# Shaping a minibinder against a four helix bundle protein

Our target is a four helix bundle protein from Arenibacter.

Target sequence: MAKVERFEDLVIWQLAREICNKVHQIFETTSLGSNYALRNQMDKSSGSIMDNISEGFERNGNREFIQFLRIAKASCGELRSQLYRVLDRNHINRSSFEVLYELVLLESKKKSAPLLVTCPDQSTRGQNSTNNNLEH

Starting binder: SSAATRRLIELILELIENAEDMTPEEIEASLEAIVQEAPNPQQARLLVYNFAAAMIIGGYDEEELRAYEEIALRMFDKVDEWAEEEEREEQ

Every structure and binding outcome here comes from prediction, not measurement.

## Helices 3 and 4 around the target's Phe65

In round 1 we modify the binder through Glu62Lys and Phe76Met, and its predicted affinity rises. Lys62 gives up a salt bridge to the target's Arg70, while Met76 keeps the old ring's contacts with target Asn62 and Phe65. A flexible methionine may fit more easily, but the pose shifts and we cannot separate the substitutions. Both carry forward in the current lead.

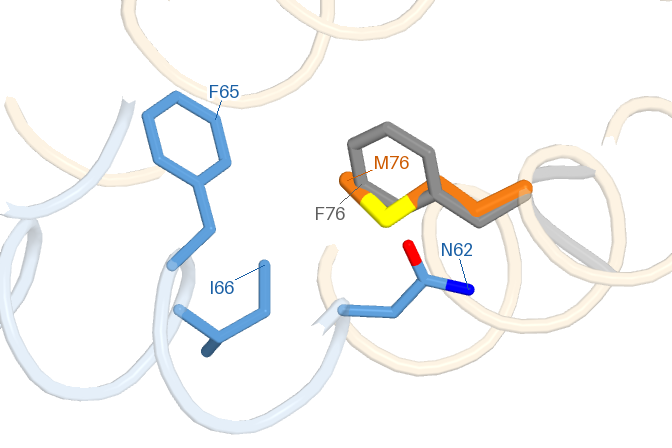
Phe76Met beside target Asn62, Phe65 and Ile66, with the old binder overlaid on the new pose: old side chain gray, new orange, target blue. The close-ups each come from a single predicted structure, whose polar contacts are dashed; a bond that most other predictions lack is treated as absent in the text.

In round 2, Tyr49Gln, Asn50Gln and Gly58Ser are expected to leave binding as it is. The pose shifts, with Gln49 still against the target's Phe57 and Phe65. Gln50, one carbon longer than asparagine, hydrogen bonds to the target backbone at Asp9 as well as Val11, and Ser58 bonds to it at Leu106. The extra bonds bring no net gain, so we keep the current lead.

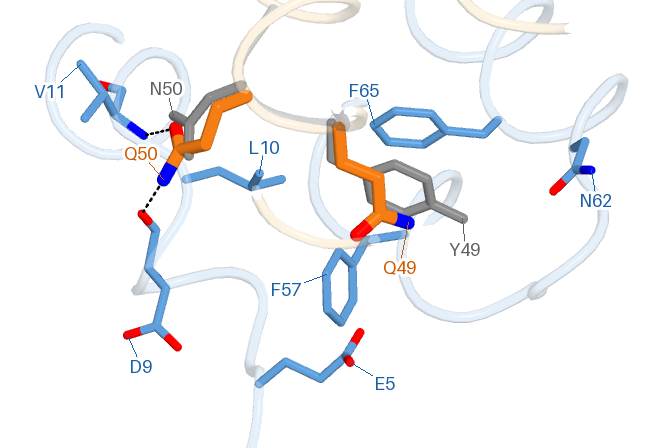
Asn50Gln and Tyr49Gln with target Asp9, Leu10, Val11, Phe57 and Phe65.

In round 3, the binder bearing Glu20Lys, Tyr49Gln and Asn50Gln is predicted to outperform the current lead. The glutamines repeat their contacts, and loop position 20, previously free, now rests against the target's Lys109. As the pose shifts, binder Ile16 meets target Ser108. Compared with round 2, the advantage could come from adding Lys20, keeping Gly58, or both. This design becomes the current lead.

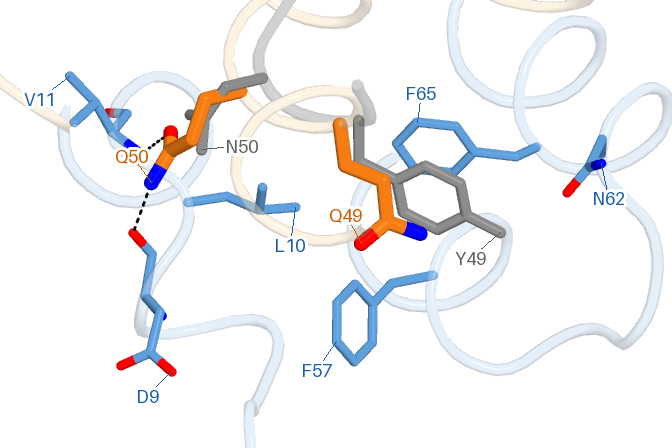
Asn50Gln and Tyr49Gln among target Asp9, Leu10, Val11, Phe57, Asn62 and Phe65.

## Along helix 3

Round 4 brings Gln42Arg, Leu46Phe and Gly59Ser: predicted affinity is retained. Arg42 reaches the backbone of target Lys3, and Phe46 adds target Phe57 to the leucine's contacts with Glu5, Asp9 and Leu10. Ser59 keeps a backbone hydrogen bond to target Lys73, which needs no particular side chain. Binder Met76, however, loses target Phe65. Nothing carries forward.

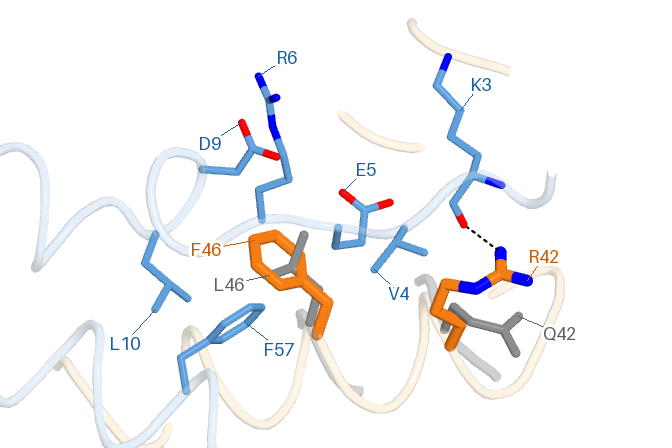
Leu46Phe and Gln42Arg near target Lys3, Glu5, Asp9, Leu10 and Phe57.

In round 5 we make Glu17Gln, Ile57Val and Leu73Ala, and computed affinity falls. Val57 keeps the target's Ile12 and Leu69 but no longer reaches its Ile53 or Leu106. Ala73 largely gives up the leucine's hold on target Asn62, Arg63 and Ile66, while position 17 stays peripheral. Trimming two hydrophobic side chains probably leaves the interface underfilled.

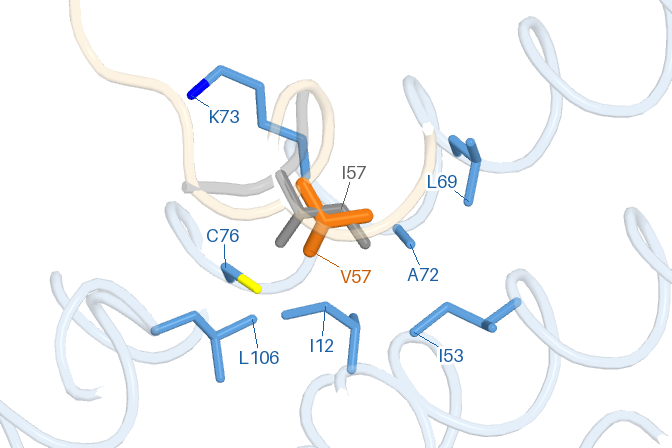
Ile57Val amid target Ile12, Ile53, Leu69 and Leu106.

In round 6, Gln42Arg and Ile57Met are expected to weaken binding. Position 42 only grazes target Glu5, before and after. Met57 keeps the isoleucine's hydrophobic partners and adds target Ala72, but loses the backbone bond to target Lys73, and binder Tyr60 lets go of target Leu105. The pocket may prefer isoleucine's branched shape to a longer chain.

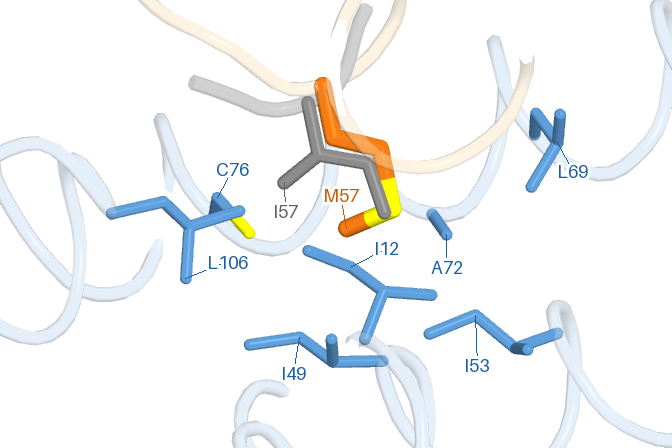
Ile57Met with target Ile12, Ile53, Leu69, Ala72 and Leu106.

## Helix 4 opposite the target's Arg70

In round 7, the binder bearing Leu65His and Glu69Asp is predicted to underperform the current lead by a wide margin. Where leucine only brushed target Lys73, His65 lies against it and hydrogen bonds to target Arg70. Asp69 keeps target Ile66 and adds a salt bridge to that same arginine. Meanwhile, binder Ile57 loses target Ile12, so the new polar contacts may come at the expense of hydrophobic fit.

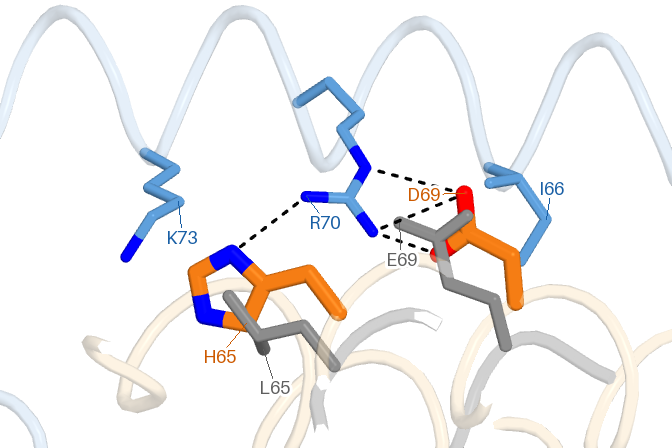
Glu69Asp and Leu65His facing target Ile66, Arg70 and Lys73.

## Helix 3 and the loop that follows

For round 8, Leu46Phe, Gly58Ser and Gly59Ser, the verdict is unchanged predicted affinity. Phe46 again adds target Phe57, and Ser59 preserves its backbone bond. Ser58 engages target Leu106 and hydrogen bonds to Lys109, where glycine made only glancing contact. These gains may offset losses, such as binder Ile57 parting from target Leu106. The current lead stays.

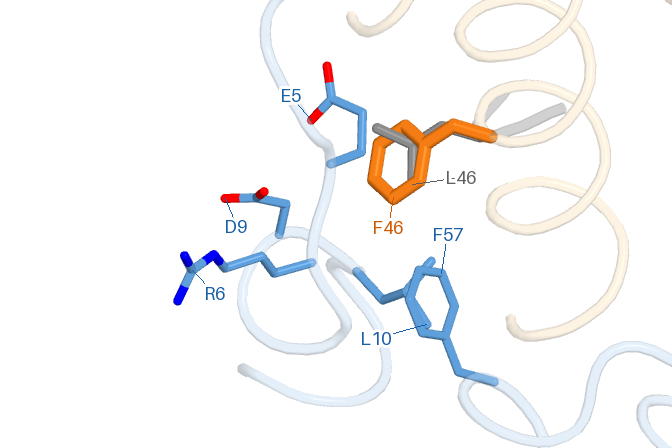
Leu46Phe beside target Glu5, Asp9, Leu10 and Phe57.

In round 9 we introduce Arg6Lys, Ala53Gly and Tyr60Leu, and modelled affinity holds steady. Position 6 has no stable partner either way. Gly53 loses most of the alanine's contact with target Ile12 and Leu69, and Leu60 trades the tyrosine's hydrogen bonds to target Arg80 and Leu105 for contact with Glu107. The contacts don't explain why this costs so little. We keep none of these substitutions.

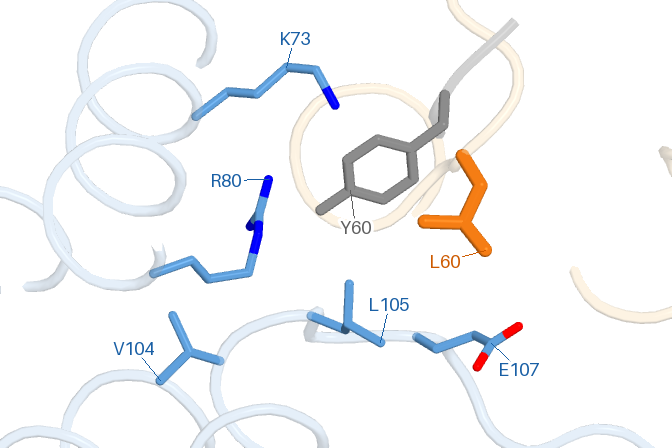
Tyr60Leu with target Arg80, Leu105 and Glu107.

In round 10, Ala54Leu, Ile57Trp and Tyr60Ile are expected to reduce affinity. Trp57 keeps target Ile12 but exchanges Ile53, Leu69 and Leu106 for Ile19, Ile49 and Cys76, with a hydrogen bond to the target backbone at Val104. Ile60 finds no lasting partner, and position 54 stays marginal. The pose shifts, plausibly to accommodate the bulky indole ring.

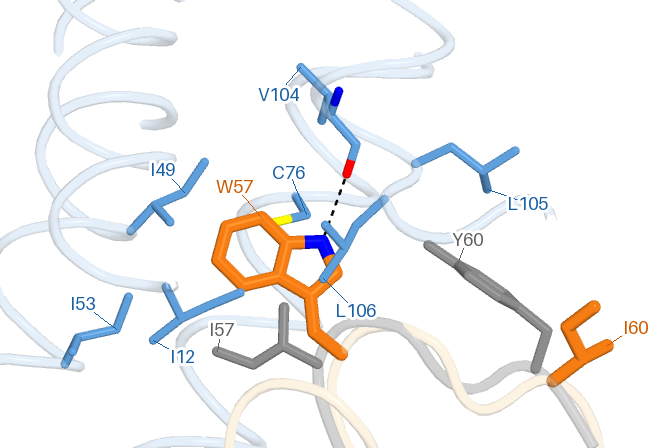
Ile57Trp and Tyr60Ile among target Ile12, Ile49, Cys76, Val104 and Leu105.

## Helix 4 near the target's Ile66, and helix 1

In round 11, the binder bearing Arg6Gln, Gln43Tyr and Met76Ser falls far below the current lead in predicted binding. Ser76 retains target Asn62 but loses Phe65 and Ile66, nonpolar surfaces that a small hydroxyl side chain covers poorly. Tyr43 forfeits the glutamine's hydrogen bond to target Glu5, and Gln6 merely skims the target. The losses at both 43 and 76 could contribute.

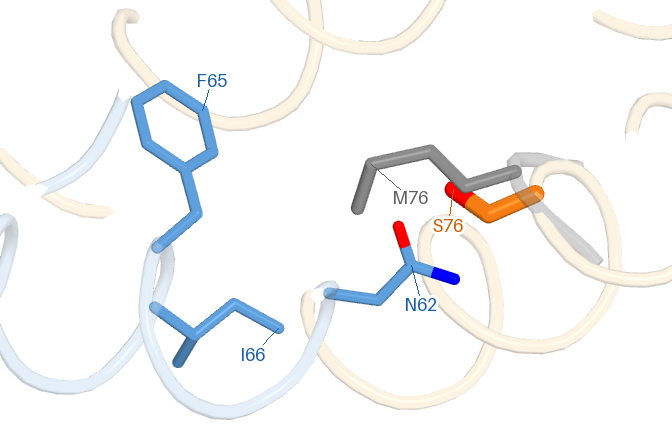
Met76Ser opposite target Asn62, Phe65 and Ile66.

Round 12 brings Arg6Met, Glu17Arg and Glu69Tyr: computed affinity is diminished. Met6 stays out of the interface, formerly peripheral position 17 settles against target Lys110, and Tyr69 touches target Arg70 as well as Ile66. Why no benefit? Removing two negative charges and adding a positive one near these basic target residues may be unfavorable.

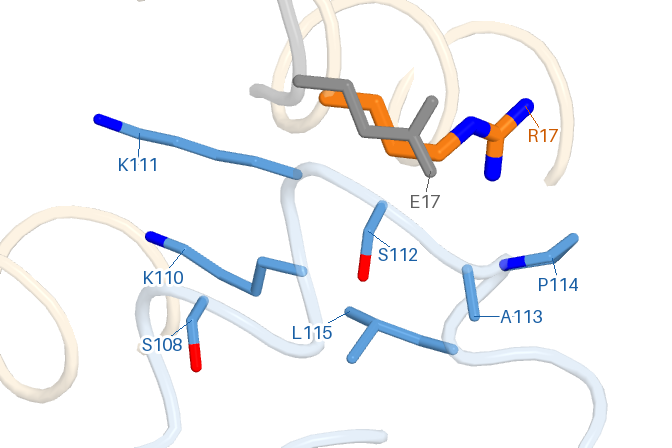
Glu17Arg near target Ser108, Lys110, Lys111 and Ser112.

## Helix 3's flanks and their neighbors

In round 13 we change the binder through Leu46Thr, Gly58Leu and Leu73Val, and its predicted affinity drops. Thr46 hydrogen bonds to target Glu5 but abandons Asp9 and Leu10. Val73 keeps target Arg63 while losing Asn62 and Ile66, and Leu58 finds no stable contact in the shifted pose. As in round 5, shortening Leu73 accompanies a decline, though neither round isolates it.

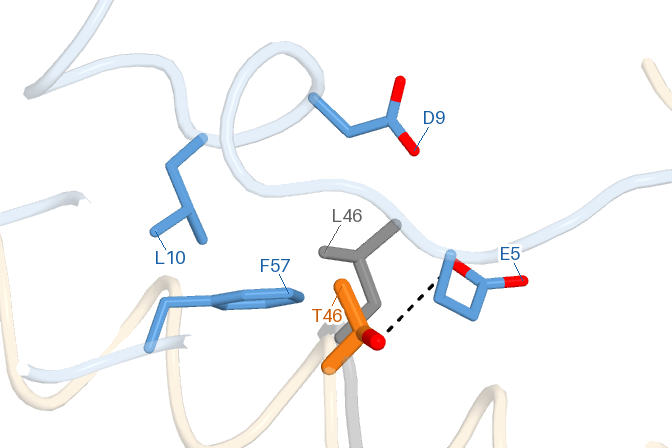
Leu46Thr with target Glu5, Asp9, Leu10 and Phe57.

In round 14, Lys20Leu, Gly58Ala and Glu69Asp are expected to weaken binding. Leu20 still meets target Lys109, and Asp69 again pairs with target Arg70. Ala58 now leans on target Leu106, which binder Ile57 loses. That same exchange is tolerated with serine in round 8, so it is an incomplete explanation. Asp69, shared with round 7, is another suspect.

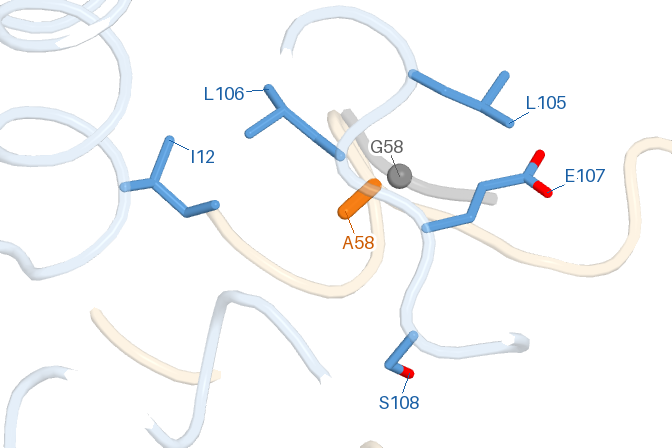
Gly58Ala beside target Leu105, Leu106, Glu107 and Ser108.

In round 15, the binder bearing Arg6Asn, Leu46Arg and Gln49Val is predicted to trail the current lead. Position 6 remains unengaged. Arg46 bonds to the backbone of target Val4 but leaves Asp9 and Leu10, while Val49 picks up that Leu10 and keeps target Phe57 and Phe65. A charged group at 46 may suit this partly nonpolar patch less well than leucine or phenylalanine.

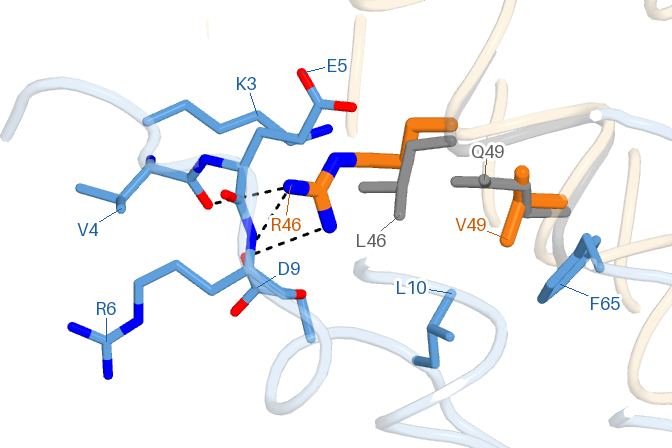
Leu46Arg and Gln49Val with target Val4, Glu5, Asp9, Leu10 and Phe65.

For round 16, Gln49Tyr and Met76Tyr, the verdict is sharply diminished predicted affinity. Tyr49 restores the starting residue and, like glutamine, contacts target Phe57 and Phe65. Tyr76 holds only target Asn62, losing the methionine's Phe65 and Ile66. Serine loses the same contacts, suggesting that 76 needs a well-fitting nonpolar side chain more than sheer size, although Tyr49 may share the blame.

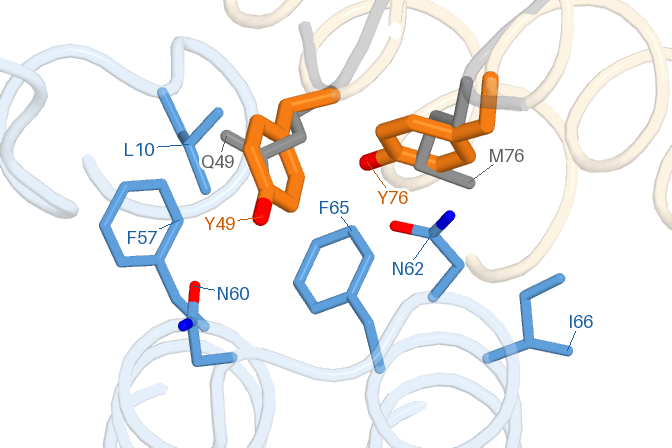
Gln49Tyr and Met76Tyr around target Phe57, Asn62, Phe65 and Ile66.

## The whole interface

The best design is the one from round 3, carrying Glu20Lys, Tyr49Gln, Asn50Gln, Glu62Lys and Phe76Met. Its interface is modelled with confidence, and its predicted binding is far better than the starting binder's.

Final sequence: SSAATRRLIELILELIENAKDMTPEEIEASLEAIVQEAPNPQQARLLVQQFAAAMIIGGYDKEELRAYEEIALRMMDKVDEWAEEEEREEQ

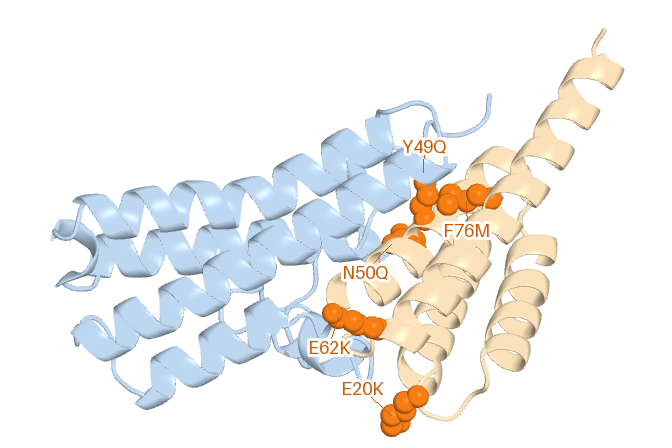
The final complex, with the target pale blue, the binder pale orange and side chains that differ from the start as orange spheres.

So what does this target want? Substitutions always come in groups here, so each preference is an inference. The predictions favor a hydrophobic center on binder helices 3 and 4. Isoleucine at 57 fills the pocket formed by target Ile12, Ile53, Leu69 and Leu106, while binder Ile56, Leu73 and Met76 cover the target's surface from Asn62 to Leu69. At binder position 46, leucine or phenylalanine keeps target Leu10 covered.

Around that center, they favor Gln49 against the target's phenylalanines, Gln50 bonding to its backbone and Gln43 to its Glu5, with Lys20, Gly58 and Glu69 retained in the binder. Positions 53, 59 and 60 tolerate some change.

The predictions disfavor designs that shrink or enlarge Ile57, shorten Leu73, or place polar groups at 46 or 76. Nor do they reward extra contacts with the target's Arg70. Keeping the hydrophobic fit appears to matter more than adding a hydrogen bond or a salt bridge.